Mutating a minibinder against Phage P1-related protein

The target is Phage P1-related protein, from bacteria.

Target sequence: MNTPPELIAFAGFDSWNDYENEIYAIYLETVVNANLLFLNTPVKVRFRPTTKDKAFGFWHLISEAADQNNKDEDDRLPDLKRCERIRWVAWCITNAHQAGFLYWENQRGRETHVVIWAEHLDFVVILAKRKTDLDEKYYLLKTAYCLREHTKRKLRKEY

Starting binder sequence: MKTKKEILKEKFDEILERARKMGTPKEAVKEIEKGLNEIKGLMSSPLLKKTLDKIRKKFKRVESGEKDFSLEQYRALLGQALVDFEKENQ

Structure prediction before any mutation:
Amino acid sequence: MNTPPELIAFAGFDSWNDYENEIYAIYLETVVNANLLFLNTPVKVRFRPTTKDKAFGFWHLISEAADQNNKDEDDRLPDLKRCERIRWVAWCITNAHQAGFLYWENQRGRETHVVIWAEHLDFVVILAKRKTDLDEKYYLLKTAYCLREHTKRKLRKEY
Amino acid sequence: MKTKKEILKEKFDEILERARKMGTPKEAVKEIEKGLNEIKGLMSSPLLKKTLDKIRKKFKRVESGEKDFSLEQYRALLGQALVDFEKENQ
């Protein structure tokens, strides 16, 4: 049975700063420094530019822009559900081939994305297909989010 | 002796507890906004306005159906405000 990793609850921390640092440490451990693979192909992150000494990719995993028309990397809205599920990102990527997960490619503008859906958990990870300067394939981790019920119907049609 | 940060955190916790008792998400968010305005003397006017703006923006995504309501999301925003408060008082 595909049991997800533990949630990292904010309630157990005295300070938002300490919580932020803990979920960032987990991101570094599980995503950045873990030699993460999706179907035997490397998964990389966008590290720069940093905000508060933390990676661009981290902030885009756990928060959203406060203003869609004036994106300020210093003024993002945290999304506690995404923060709590920081361990689920790598877990979904690593286990995408197993029962309970769906994955497929989808064209999003000029990019080809891979959608990974932990179906029983209403959690989605988005990768973009990329190549290095040496024409080596890799995936860029773009975002992850929780699904609403009507969004699940649309996503299943896309599958 | 409680620090200004500890006093503010206690007030935030009280506000969130009152919001938890509201019957609808809209009432809960309005209670958070009301509570923040009641304690405006404990934080700078720019920080108060920034915090209220973020609360309103997050609730708009609930109203649009993009996100489910969760009071813990507003607790997280208030936690962020405490960090910003500390920076202002260094």

All structures and binding effects described here are computed predictions, and none has been measured.

1. We begin with E72M, in binder helix 4, and predicted binding is sharply reduced. Glu72 only grazes the target's Leu80, yet the methionine variant cannot be placed reliably on the target. That light contact does not explain so large a loss, and we keep the starting sequence.

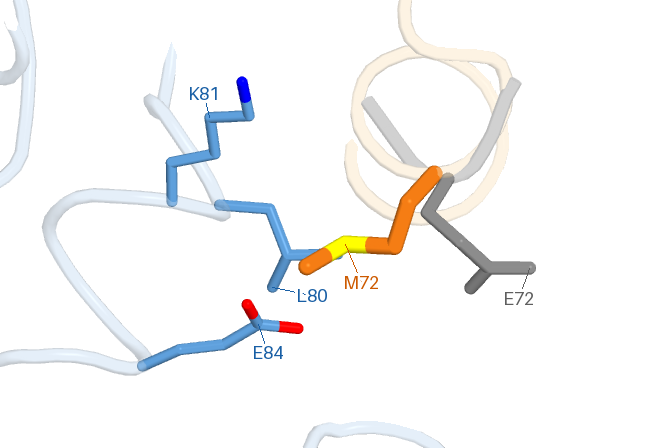
E72M overlaid on the parent's pose, with the old side chain gray, the new one orange, and target Leu80, Lys81 and Glu84 blue. The close-ups each come from a single predicted structure, whose polar contacts are dashed; the text follows the consensus of the predictions, so the two can differ.

2. Next door, Q73L is predicted to be very damaging. Gln73 lies against target Asp79 and Leu80, hydrogen bonding to Asp79 and to the Leu80 backbone. Leucine's side chain cannot make these bonds, which may be why no convincing complex emerges.

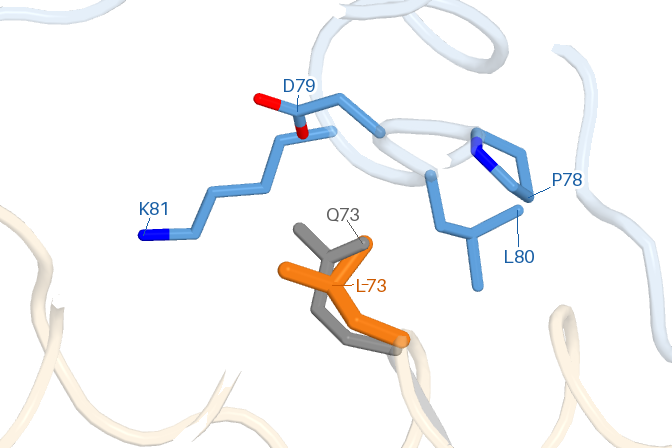
Q73L on the parent's pose, beside target Pro78, Asp79, Leu80 and Lys81.

3. With A76K, further along helix 4, predicted affinity falls steeply. Ala76 rests against target Trp16 and Leu80, while the lysine variant has no dependable placement. Burying a charge among these nonpolar side chains is probably costly.

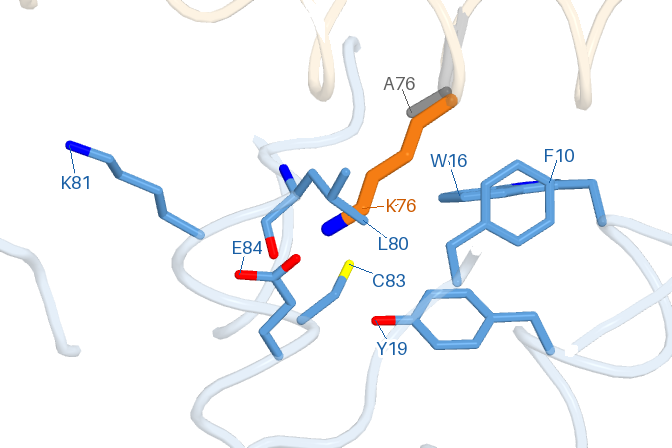
A76K on the parent's pose, with target residues including Phe10, Trp16, Tyr19 and Leu80.

4. The variant combining R61V in helix 3 with Q73Y in helix 4 is predicted to bind worse. It gives up Arg61, which forms a salt bridge with target Glu64 and a hydrogen bond to the Ala65 backbone, and puts a bulky ring where Gln73 meets target Asp79 and Leu80. Its binding geometry is uncertain, and either mutation could be responsible.

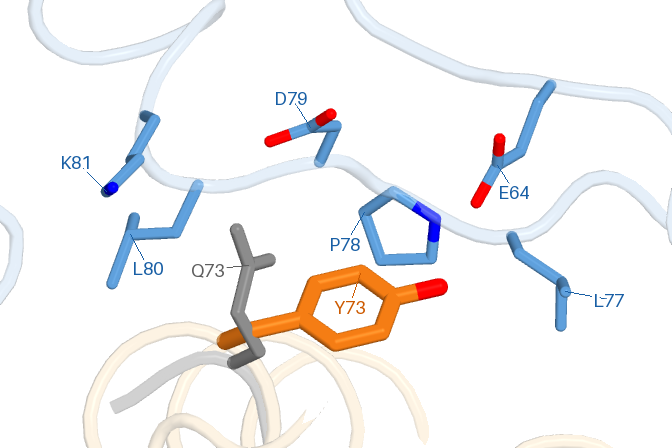
Q73Y on the parent's pose, near target Glu64 and the stretch from Leu77 to Lys81.

5. Now we try A76L, and predicted binding is improved. Leucine keeps alanine's contacts with target Trp16 and Leu80 and also reaches Phe10 and Pro78, apparently filling a hydrophobic hollow more completely. Elsewhere, binder Lys58 and Asp68 gain salt bridges to target Asp79 and Lys81 respectively, while Gln73 moves its hydrogen bond from Asp79 to the target's Pro78 backbone. This variant becomes the parent sequence.

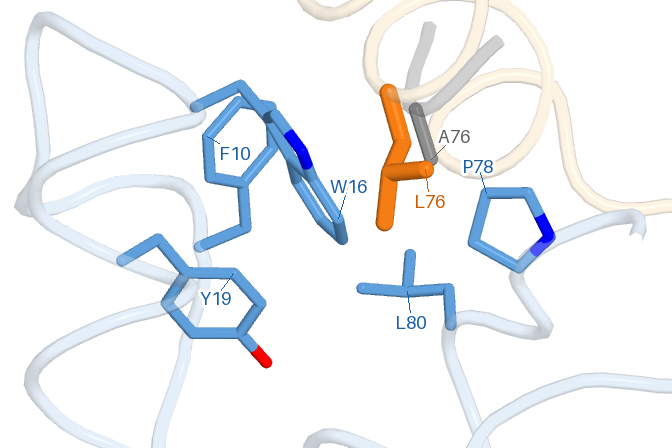
A76L among target Phe10, Trp16, Tyr19, Pro78 and Leu80.

6. D68L, in the loop between binder helices 3 and 4, greatly reduces predicted binding. Leucine cannot preserve the salt bridge from Asp68 to target Lys81, and the variant finds no clear position on the target. A negative charge seems valuable here, so Asp68 stays.

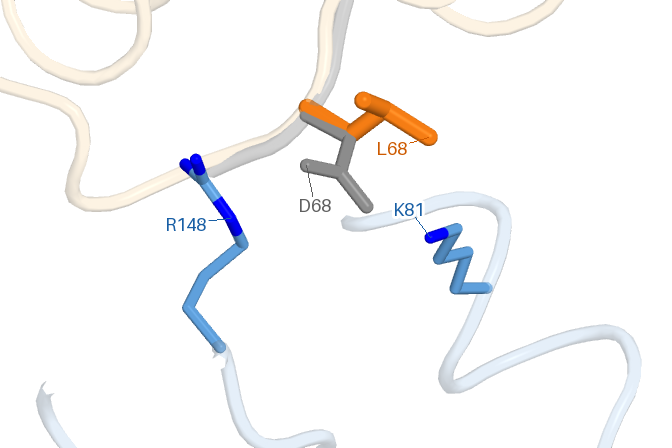
D68L on the parent's pose, with target Lys81 and Arg148.

7. Pairing E66K in that loop with V83G in helix 4 makes predicted affinity rise substantially. Residue 66 only brushes target Arg148 before and after. Val83 sits against target Trp16 and Asn17, whereas glycine scarcely reaches Asn17, so direct contacts do not explain the gain. Glu66 lies near target Glu64 in the starting design, and reversing its charge may relieve repulsion, but we cannot credit either mutation alone. Both enter the parent sequence.

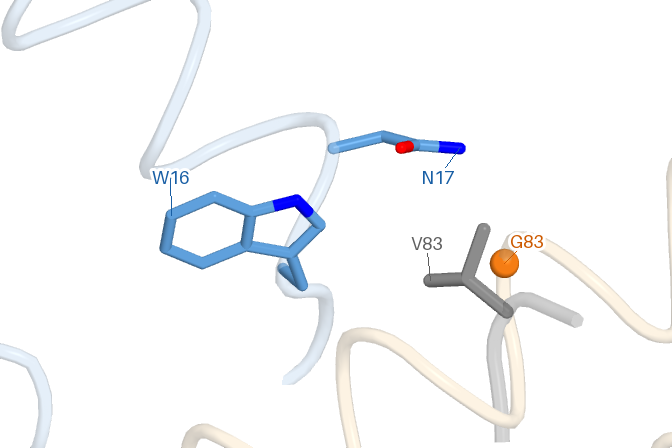
V83G beside target Trp16 and Asn17.

8. R61L, in helix 3, is predicted to be damaging. Arginine's salt bridge to target Glu64 and hydrogen bond to the Ala65 backbone give way to a faint contact with Ala66. Binder Lys58, Lys67 and Asp68 also lose salt bridges, and new contacts around target Asp75 appear not to compensate. We keep Arg61.

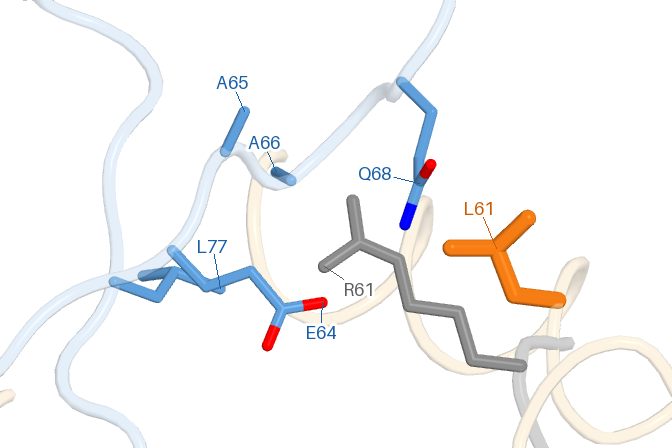
R61L with target Glu64, Ala65, Ala66, Gln68 and Leu77.

9. When K54I in helix 3 accompanies E72Y in helix 4, the variant is predicted to bind far worse. In the parent sequence, Lys54 pairs with target Asp75 and leans on target Leu77, while Glu72 now hydrogen bonds to the target's Ala11 backbone and rests against Leu80. No trustworthy complex is found for the variant. Losing either polar interaction could matter, as could the bulk of tyrosine.

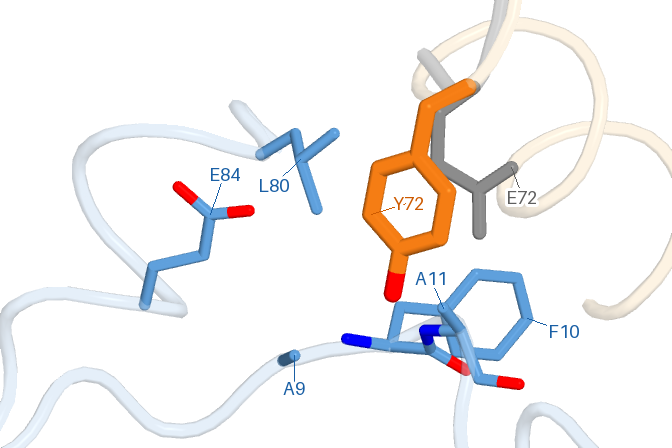
E72Y on the parent's pose, near target Ala9, Phe10, Ala11, Leu80 and Glu84.

10. K57I in helix 3 and Q80K in helix 4 together leave predicted binding essentially unchanged. Ile57 retains lysine's contact with target Ala66 and adds target Leu77, while Lys80 lies against target Trp16 and Pro78 as glutamine does. Preserved packing may explain the tolerance, though opposing effects could also cancel. Neither mutation is carried forward.

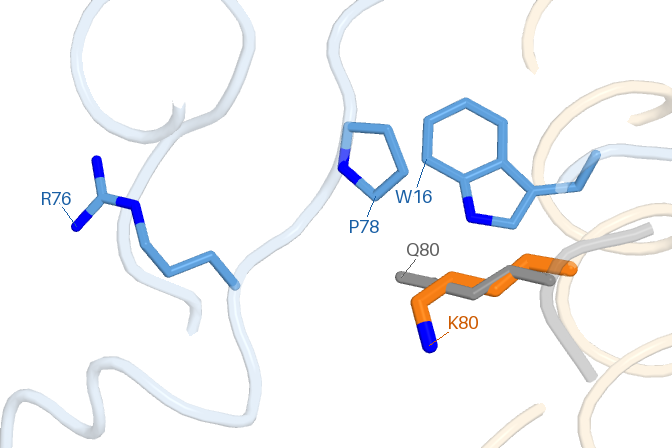
Q80K beside target Trp16, Arg76 and Pro78.

11. Next come E72D and L77I, both in helix 4, and predicted affinity falls a long way. The shorter Asp72 loses the hydrogen bond to the target's Ala11 backbone and hardly reaches Leu80. Binder residue 77 shifts its packing from target Pro78 to target Leu77, and binder Arg75 loses its hydrogen bond to the target's Phe10 backbone. Charge and hydrophobic character are conserved, so length or shape probably matters, although we cannot separate the two mutations.

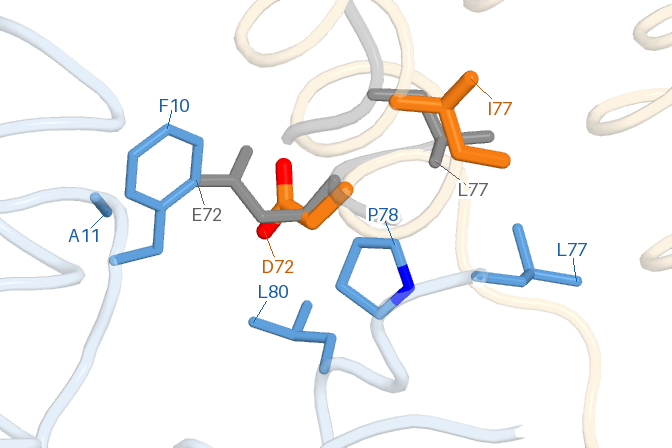
E72D and L77I with target Phe10, Ala11, Leu77, Pro78 and Leu80.

12. Q80V, in helix 4, is predicted to be advantageous. Glutamine contacts target Trp16 and Pro78, while valine contacts only Trp16. Binder Asp68 gains packing against target Arg148, but binder Leu76 and Leu77 lose theirs against target Tyr19 and Pro78 respectively. A compact nonpolar group may suit the tryptophan ring, though the contacts leave the reason open. Val80 joins the parent sequence.

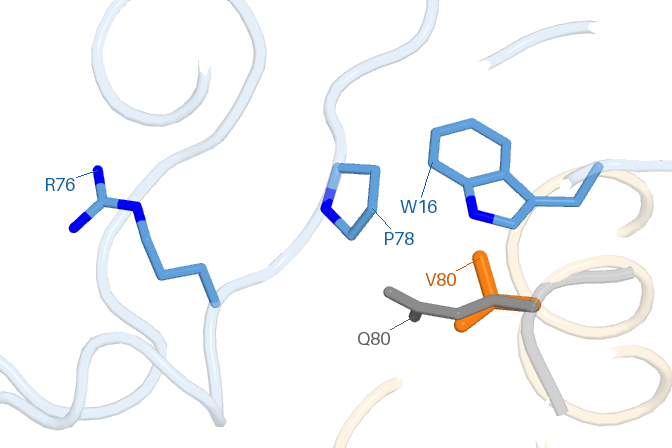
Q80V beside target Trp16, Arg76 and Pro78.

13. L76A restores the original helix 4 residue, and predicted binding is strongly reduced. Alanine still touches target Trp16 and Leu80 but no longer reaches Phe10 or Pro78. The salt bridges that arrive with leucine in variant 5 disappear too. This supports the idea that filling the hollow also steadies neighbouring contacts, and we retain Leu76.

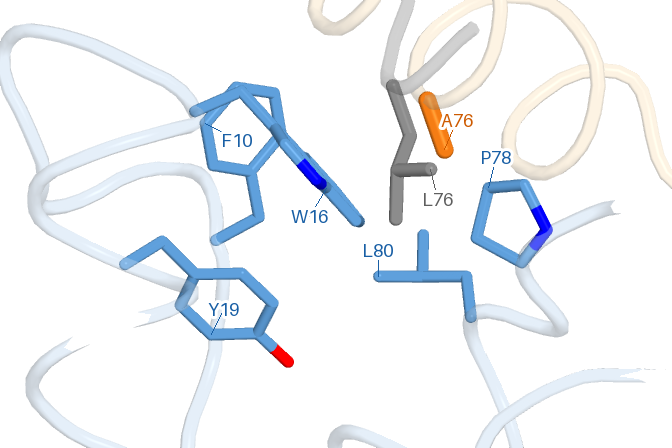
L76A among target Phe10, Trp16, Tyr19, Pro78 and Leu80.

14. The loop mutation K67S is predicted to be tolerated, with about the same binding. Lys67 forms salt bridges with target Glu64 and Asp79, and its backbone hydrogen bonds to Arg148, whereas serine makes no lasting contact. Binder Lys58 loses its salt bridges as well. New contacts from binder Lys54 and Lys57 around target Asp75 may offset these losses. The parent sequence keeps Lys67.

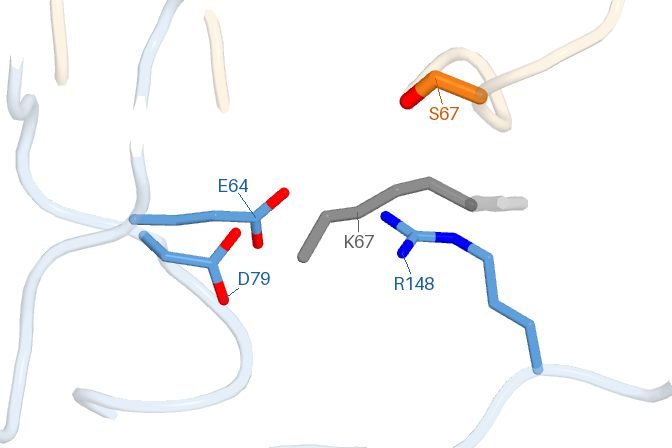
K67S with target Glu64, Asp79 and Arg148.

15. With E72L and R75M together in helix 4, the design is predicted to bind much worse. Glu72 and Arg75 hydrogen bond to the target backbone at Ala11 and Phe10 respectively, and also lie against target Leu80 and Phe10. The variant cannot be positioned with any certainty. Its nonpolar side chains cannot supply those bonds, a plausible cause, but each mutation's share is unknown.

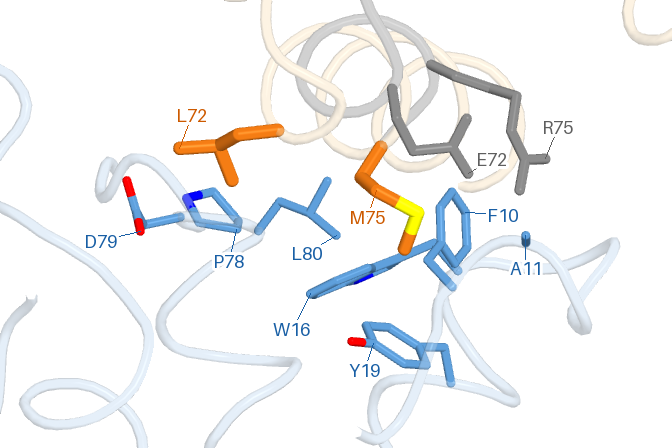
E72L and R75M on the parent's pose, with target residues including Phe10, Ala11, Trp16 and Leu80.

The best design overall is variant 12, carrying E66K, A76L, Q80V and V83G. It is predicted to bind far better than the starting design, and its interface is modelled with confidence.

Final binder sequence: MKTKKEILKEKFDEILERARKMGTPKEAVKEIEKGLNEIKGLMSSPLLKKTLDKIRKKFKRVESGKKDFSLEQYRLLLGVALGDFEKENQ

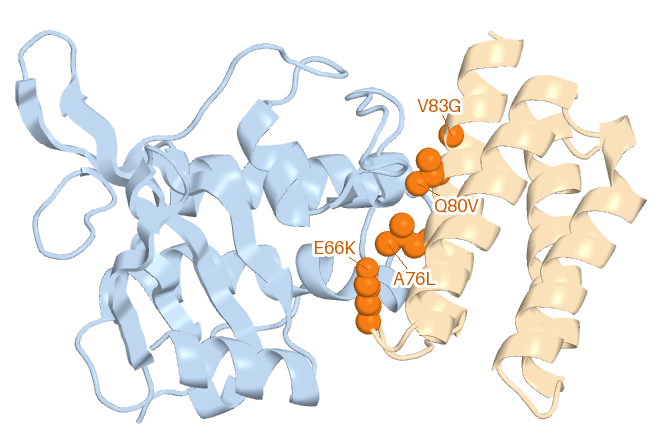
The final complex, with the target pale blue, the binder pale orange, and side chains that differ from the start as orange spheres.

So what does this target want from a binder? The predictions favor a hydrophobic centre on helix 4, with leucine at position 76 against target Phe10, Trp16, Pro78 and Leu80, and valine at position 80 against Trp16. Around it, they favor polar side chains that reach the target backbone: Glu72, Gln73 and probably Arg75, which is changed only alongside Glu72.

In helix 3 and the loop, the predictions favor complementary charges, with Arg61 facing target Glu64, and Asp68 facing target Lys81 and Arg148. Binder Lys66 and Gly83 are favored as a pair, for uncertain reasons, while Lys67 appears replaceable despite its salt bridges. They argue against alanine or lysine at binder position 76, and against trading the polar side chains at 61, 68, 72 and 73 for hydrophobic ones.